# Nanobody mutations against a bacterial cupin

The target is a bacterial cupin type-2 domain-containing protein. Its site combines largely hydrophobic strands with loops rich in aromatic and acidic residues.

Target: MTNSLIRNLFQLIPSSLPHEVFETLAETSTIKIERIISKGHHSPENFWYDQEQTEWVLLLKGQAHLEFEQGIIELNPGDYLTIAAHQKHRVAWTTPEQETLWLVVFYDEGYQLKAGQI

Starting nanobody: QVQLQESGGGLVQPGGSLRLSCAASGFDSSKYQMSWVRQAPGEGREWVSSINSKGTRTWYADSVKGRFTIARDNVKNTLYLLMDSLKSDDTAVYYCAKPEHGLSPDGLGYWGQGTQVTVSS

Predicted structure:
């Protein structure tokens, strides 16, 4: 009975990962929280991503390299960072040796509303 | 619901040209980076090209750079792929794709039914 309210990010991991798996955990009009599961997946050469929202990223398990224009950042379990909106980035590498679990939060930046008002 | 409908594929001779279109519905595609991917028979999918939400940044796989042009019309909610100098290696089903998030390595999330491009003499 208590398990119906509790979800665990380390559970329900697919045994086969031909592609990354992502799951929306919570979502509003301004915030999206996702679990992402990778195993050896990485961006194609020349691929870059430019996204509208800020992305806060926590690596929970595994190992990954994120590439920015300035260079590559290595992530280990417990590491987190913020990727600004429109900051060009790509996934350079994720370990093929085990699953990499990411927790990500996408959100609109700060209190600066485009209409200039709350 | 998100729907992506590709069109414009067909049979073409080597060196020929095609223009693919992708009509988006059920979401405002102007808020998203969009991609073209392709899949040849018996092979995995291959990222081809991406374009950012405003259409000011584009990226291409080395295999198509200089021959293909990605474009978008945000008023029509439509994505395009202009393909020139087509080769037999370009034979594949072509899909447009909406990414799910910024850590998707190949820009995939949702994609359409695809349009067949066949390059043969």
């Amino acid at each position: 009975m208590t398990n119906s309210l509790i979800r665990n990010l380390f559970q329900l991991i697919p045994s086969s990962l031909p592609h990354e798996v992502f799951e929306t955990l919570a979502e509003t009009s301004t915030i999206k929280i996702e679990r992402i599961i990778s195993k050896g997946h990485h961006s194609p050469e020349n691929f870059w991503y430019d996204q509208e929202q800020t992305e806060w990223v926590l690596l929970l398990k595994g190992q990954a390299h994120l590439e920015f224009e300035q260079g590559i950042i290595e992530l280990n379990p417990g590491d987190y960072l913020t990727i600004a909106a429109h900051q060009k980035h790509r996934v350079a590498w994720t370990t093929p040796e085990q699953e990499t679990l990411w927790l990500v939060v996408f959100y609109d930046e700060g209190y600066q509303l485009k209409a200039g008002q709350i | 619901q998100v729907q992506l409908q590709e069109s414009g594929g067909g049979l073409v001779q080597p060196g020929g040209s095609l223009r693919l279109s992708c009509a988006a519905s059920g979401f405002d595609s102007s808020k998203y980076q969009m991609s073209w991917v392709r899949q040849a028979p018996g092979e995995g999918r291959e990222w081809v090209s991406s374009i950012n939400s405003k259409g000011t940044r584009t990226w291409y796989a080395d295999s198509v750079k200089g021959r293909f042009t990605i474009a978008r019309d945000n008023v029509k909610n439509t994505l395009y792929l202009l393909m020139d100098s087509l080769k037999s290696d370009d034979t594949a089903v072509y899909y447009c794709a909406k990414p799910e998030h910024g850590l998707s390595p190949d820009g995939l999330g949702y994609w359409g039914q695809g349009t067949q491009v066949t390059v043969s003499s």

Every structure and binding outcome here is computed rather than measured. Numbering is sequential along each chain, not an antibody scheme. Each trial mutates the template, the best design so far.

## Trial 1: Trp59Ile + Leu103Val

What do smaller hydrophobic residues in CDR2 and CDR3 do?

Prediction: They are expected to reduce affinity greatly, and no reliable pose emerges. In the template, Trp59 lies against target Trp48, and Leu103 against target Ile36, Val57, Val91 and Trp102. Either replacement may fall short of its partners.

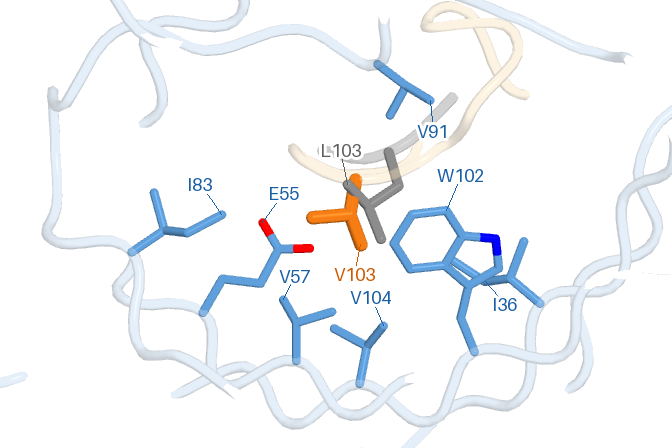
Leu103Val, old side chain gray and new orange, with target Ile36, Val91 and Trp102 in blue. In every panel, a dashed line is a polar contact in that particular model; the discussion ignores those that don't recur across predictions.

## Trial 2: Ser53Asp

How does an acid fare in CDR2?

Prediction: It is computed to be unfavorable. Ser53 hydrogen-bonds to target Glu52, whereas aspartate puts negative charge beside target Asp50 and Glu52, probably repelling both.

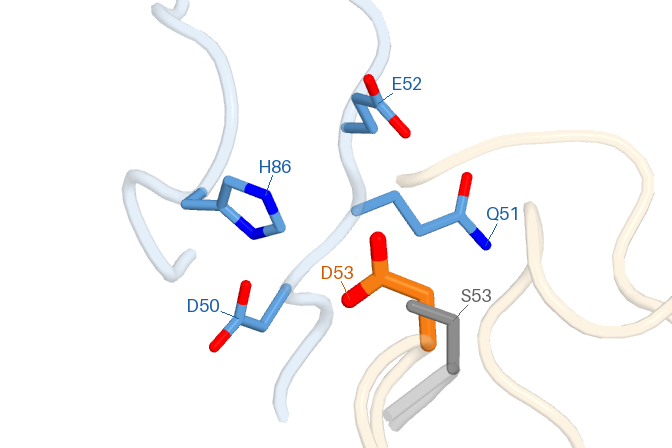
Ser53Asp with target Asp50 and Glu52.

## Trial 3: Arg57Tyr

Can tyrosine replace this CDR2 arginine?

Prediction: Modelled binding is far weaker, with no dependable pose. Arg57 forms a salt bridge with target Asp50 and hydrogen-bonds to the backbone of target His86. Neutral tyrosine cannot reproduce the charge pairing.

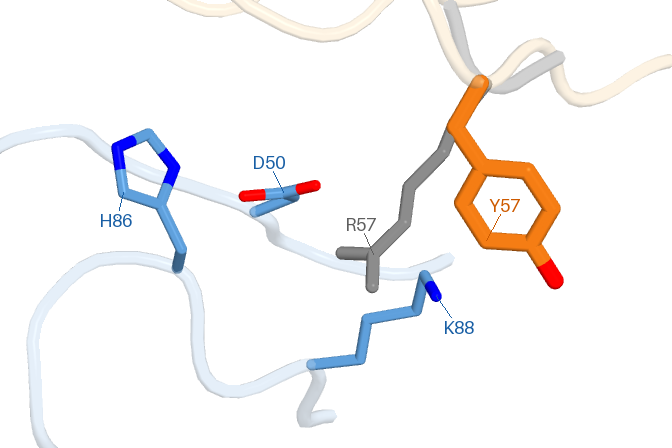
Arg57Tyr with target Asp50 and His86.

## Trial 4: Lys31Ser + His101Arg

What if CDR1 loses a positive charge and CDR3 gains one?

Prediction: The pair is computed to be highly unfavorable, leaving the pose uncertain. Lys31 only grazes target Glu52, while His101 rests on target Phe22, Ile36 and Phe106, making its replacement the likelier cause.

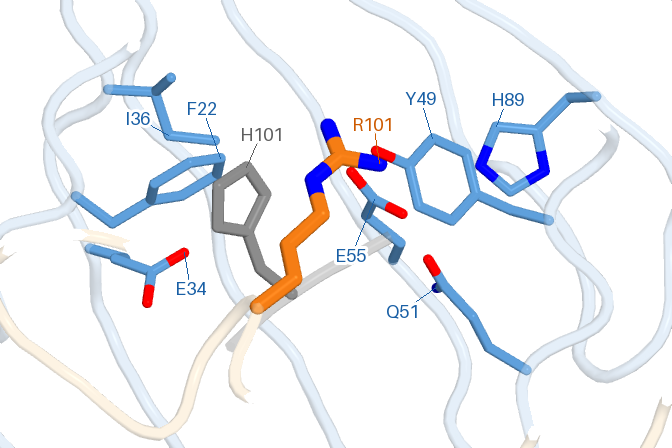
His101Arg with target Phe22, Glu34 and Ile36.

## Trial 5: His101Arg

What does this mutation do alone?

Prediction: It is expected to reduce affinity sharply, even with Lys31 intact. Again no reliable pose forms. Long, charged arginine may fit poorly on the hydrophobic patch that histidine covers.

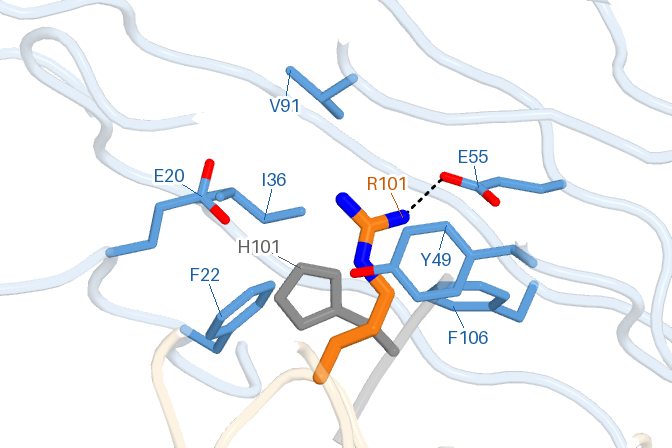
His101Arg with target Phe22, Ile36 and Phe106.

## Trial 6: Pro99Asn

How does CDR3 respond to losing this proline?

Prediction: Computed binding is stronger, and Asn99 joins the template. It keeps proline's packing against target Tyr49 and adds a backbone hydrogen bond to it. The freer backbone may let the loop resettle: binder His101 leaves target Ile36 and Phe106 and hydrogen-bonds to target Glu34.

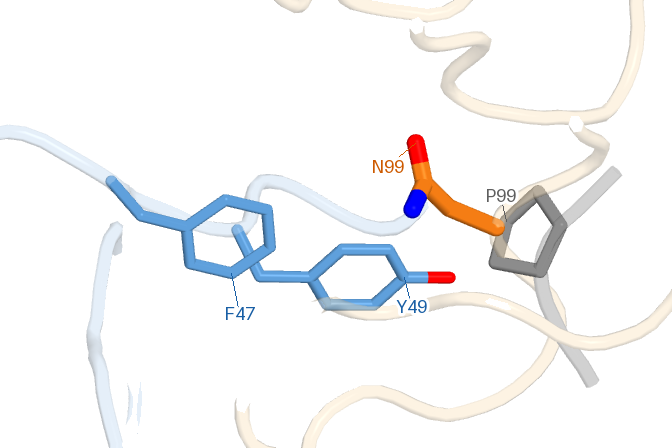
Pro99Asn with target Phe47 and Tyr49.

## Trial 7: Gly102Ala + Pro105Lys

What follows from adding a methyl group and a charge to CDR3?

Prediction: Modelled binding is much weaker. Gly102's backbone hydrogen bond to target His89 disappears. Lys105 meets target Phe47, abandoning proline's contacts with target Glu20, His41, His42 and Ser43. Either mutation could be responsible.

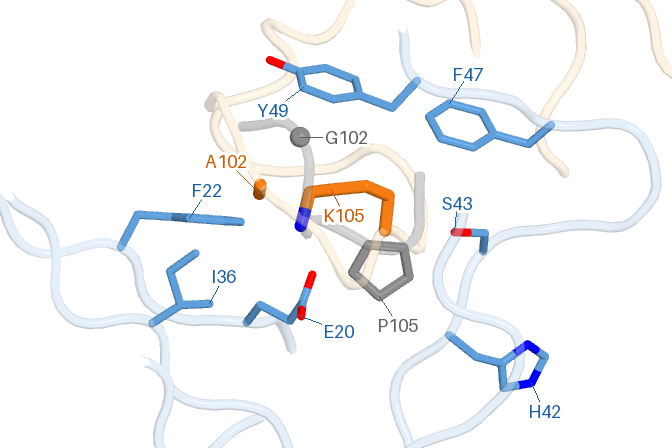
Gly102Ala + Pro105Lys with target Glu20, Ser43 and Phe47.

## Trial 8: Asn52Ser + Glu100Arg

How does a shorter CDR2 residue combine with a CDR3 charge reversal?

Prediction: Together they are expected to reduce affinity. Ser52 loses asparagine's hydrogen bond to target Asp50. Arg100 pairs with target Glu34 but sits near positive target Lys32, glutamate's former partner. Both changes may contribute.

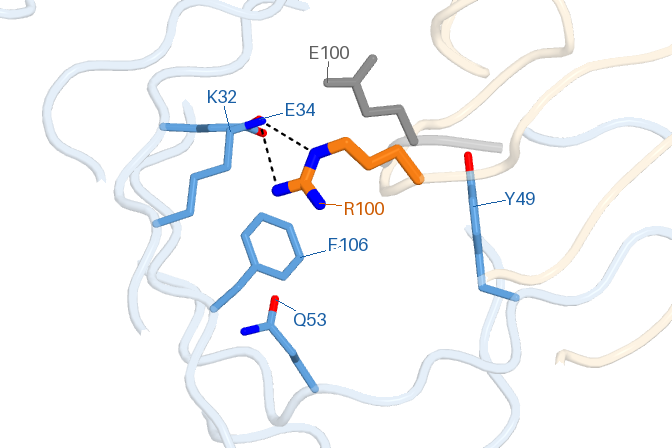
Glu100Arg with target Lys32 and Glu34.

## Trial 9: Leu103Arg

Can arginine replace this CDR3 leucine?

Prediction: It is expected to enhance affinity and is carried forward. Arg103 keeps leucine's packing against target Val91 and Trp102 but loses target Ile36, Val57 and Leu66. These contacts do not explain the gain, though nearby target Glu55 may accommodate the charge.

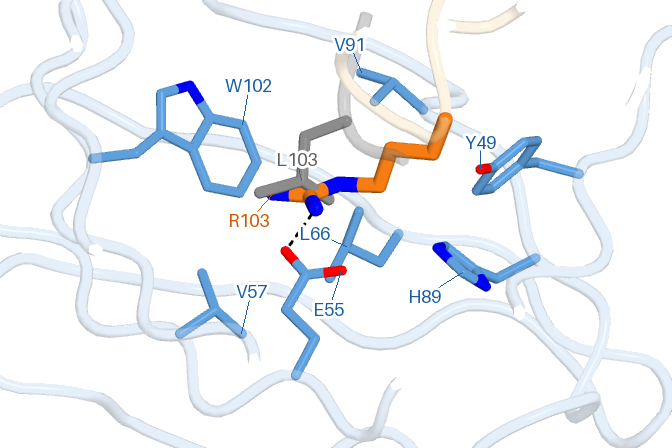
Leu103Arg with target Glu55, Val91 and Trp102.

## Trial 10: His101Pro

What does proline do at this CDR3 position?

Prediction: It is computed to be unfavorable. Pro101 touches target Phe106 in place of Phe22 and Glu34. The pose shifts and binder Arg103 loses its packing, perhaps because proline constrains the loop.

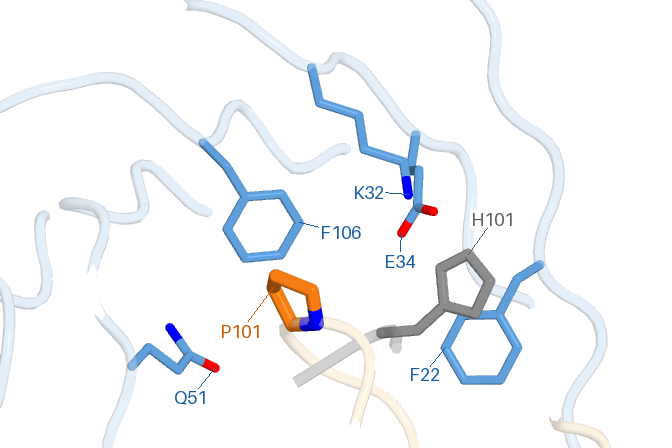
His101Pro with target Phe22, Glu34 and Phe106.

## Trial 11: Asn52Lys

How does another positive charge fare in CDR2?

Prediction: Computed binding is far weaker. Lysine trades asparagine's hydrogen bond to target Asp50 for a salt bridge. However, binder Arg57 loses its bond to target His86 and approaches positive target Lys88, suggesting that the longer side chain disturbs its neighbors.

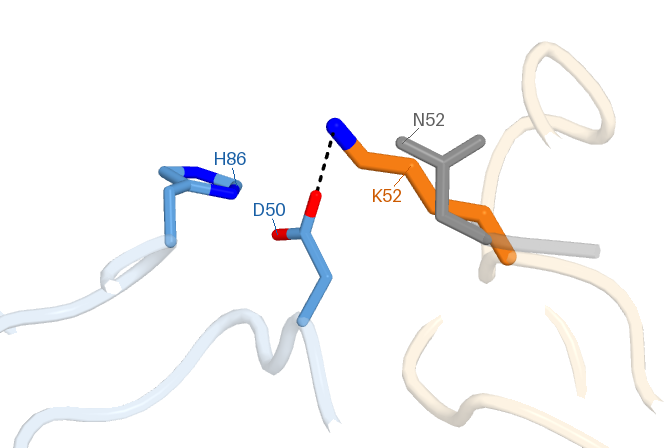
Asn52Lys with target Asp50 and His86.

## Trial 12: Arg103Lys + Gly107Ser

What do two modest CDR3 mutations do together?

Prediction: They are expected to reduce affinity. Lys103 gains a salt bridge with target Glu55 but loses target Trp102, while Ser107 settles against target Phe22, which glycine only brushed. The lost tryptophan contact may matter, but neither mutation is isolated.

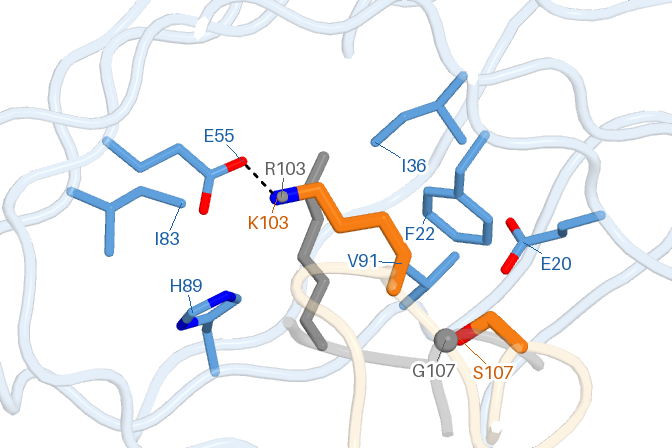
Arg103Lys + Gly107Ser with target Phe22, Glu55 and Val91.

## Trial 13: His101Ser + Pro105Ile

What if CDR3 gives up two rings?

Prediction: Modelled binding is about the same, so the template stays. Ser101 keeps target Phe22 but loses the bond to target Glu34, and Ile105 loosens contact with target Pro44. A new backbone hydrogen bond from binder Ser104 to target Glu20 may compensate.

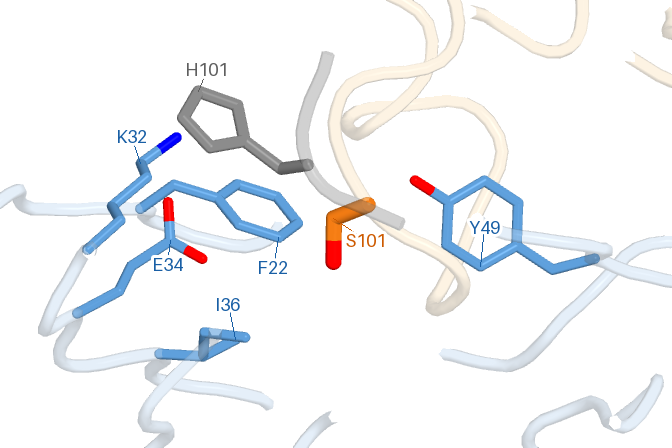
His101Ser with target Phe22 and Glu34.

## Trial 14: Glu100Asp

Does the length of this CDR3 acid matter?

Prediction: Shortening it is computed to be roughly neutral and is not retained. Glutamate only skims target Lys32, and aspartate only skims target Tyr49.

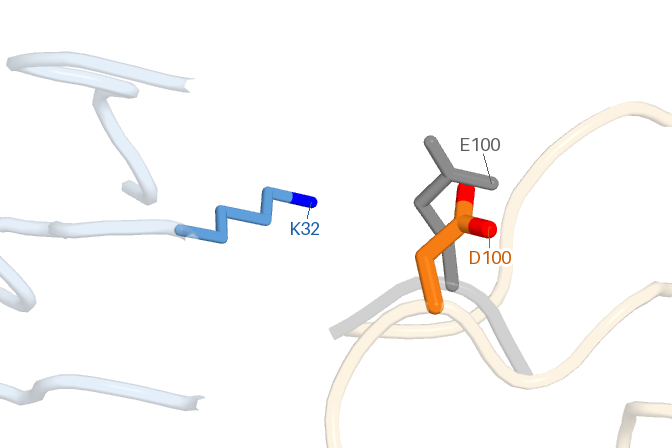
Glu100Asp with target Lys32.

## Trial 15: Gly102Ala

What does this CDR3 methyl group do alone?

Prediction: Expected affinity hardly changes, and glycine stays. Glycine grazes target Tyr49, while alanine contacts target Tyr49, His89 and Ser43 without evident benefit. This points toward Pro105Lys as the problem in trial 7, although the template has since changed.

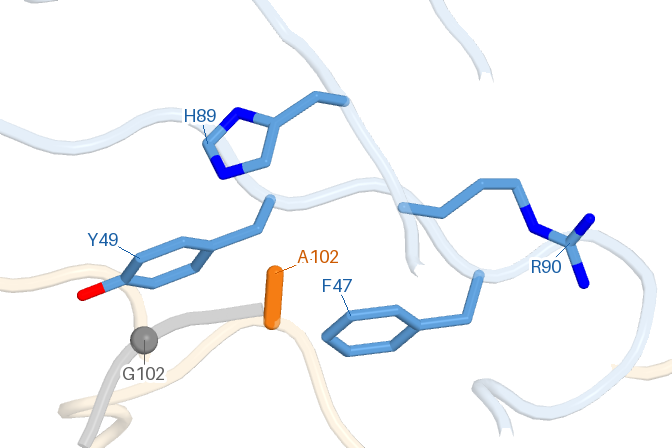
Gly102Ala with target Tyr49 and His89.

## Trial 16: Gly107Leu

How does added bulk fare late in CDR3?

Prediction: Modelled binding is weaker. Leucine reaches target His19 and Glu20, but binder Asn99 loses its packing on target Tyr49, and binder His101 leaves target Phe22 and Glu34. Making room probably displaces the loop.

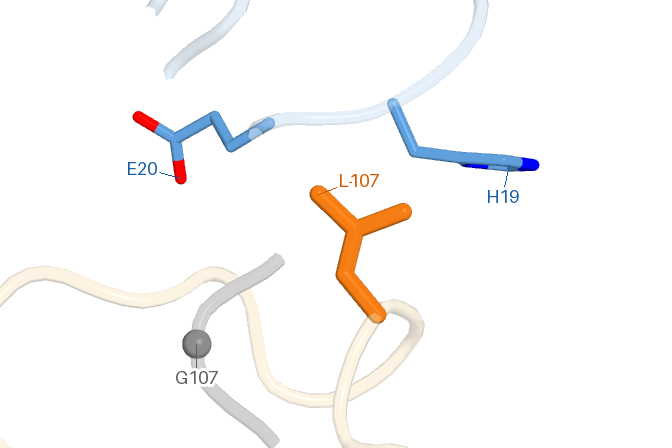
Gly107Leu with target His19 and Glu20, the old binder overlaid on the new pose.

## Trial 17: Glu100Asp + Pro105Ile

How do these two CDR3 mutations combine?

Prediction: The pair is computed to be favorable, and both enter the template. Asp100 gains a backbone hydrogen bond to target Tyr49, as binder Ser104 does to target Glu20, while Ile105 eases off target Pro44. Glu100Asp was neutral alone and Pro105Ile is untested alone, so cooperation is plausible but unproven.

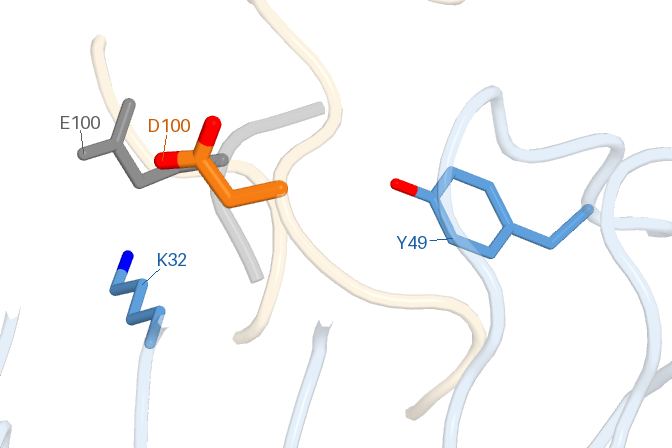
Glu100Asp with target Lys32 and Tyr49.

## Trial 18: Gln33Tyr

Can an aromatic ring replace this CDR1 amide?

Prediction: It is expected to reduce affinity greatly, with no trustworthy pose. Gln33 hydrogen-bonds to the backbone of target Trp48 and Asp50 and lies against target Tyr49. Bulkier tyrosine probably cannot match that geometry.

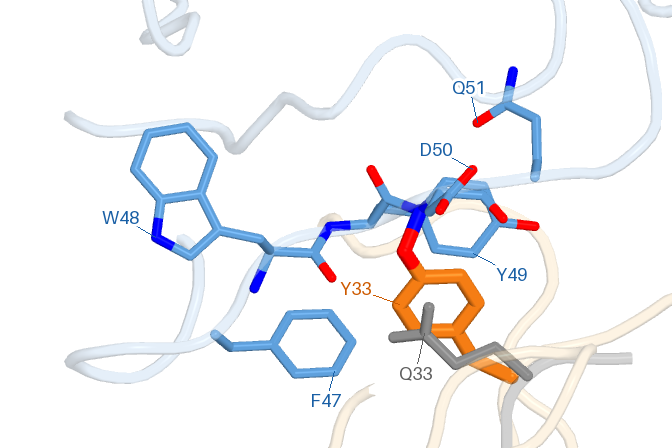
Gln33Tyr with target Trp48, Tyr49 and Asp50.

## The resulting design

The best design carries Pro99Asn + Glu100Asp + Leu103Arg + Pro105Ile. Its interface is confidently modelled, and its predicted binding is far stronger than the starting nanobody's.

Sequence: QVQLQESGGGLVQPGGSLRLSCAASGFDSSKYQMSWVRQAPGEGREWVSSINSKGTRTWYADSVKGRFTIARDNVKNTLYLLMDSLKSDDTAVYYCAKNDHGRSIDGLGYWGQGTQVTVSS

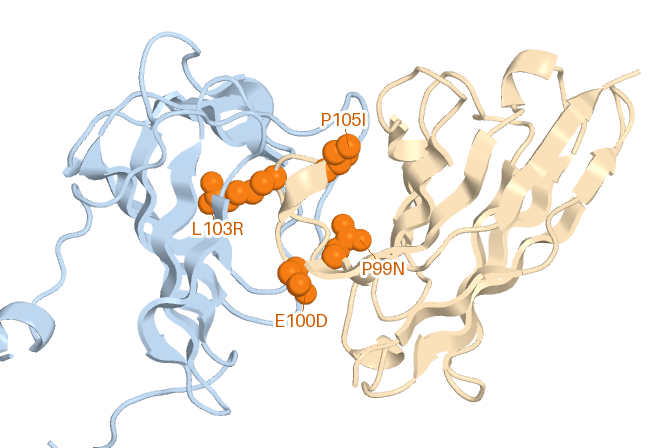
The whole complex, target pale blue and binder pale orange, with mutated side chains as orange spheres.

## What this target wants

Along the target loop from Pro44 to Glu52, the predictions favor binder amides at 33 and 52, serine at 53 and arginine at 57, with Trp47 and Trp59 supplying aromatic packing.

Against the strands, they favor binder Arg103, which in the best design lies on target Phe22, Ile36, Val91 and Trp102 and pairs with target Glu55. Elsewhere in CDR3 they favor Asn99, Asp100 together with Ile105, a compact residue such as histidine at 101 against target Phe22, glycine or alanine at 102, and glycine at 107.

They disfavor tyrosine at binder positions 33 and 57, lysine at 52, aspartate at 53, arginine or proline at 101, leucine at 107 and possibly lysine at 105. A new contact, even a salt bridge, needs weighing against what its neighbors lose.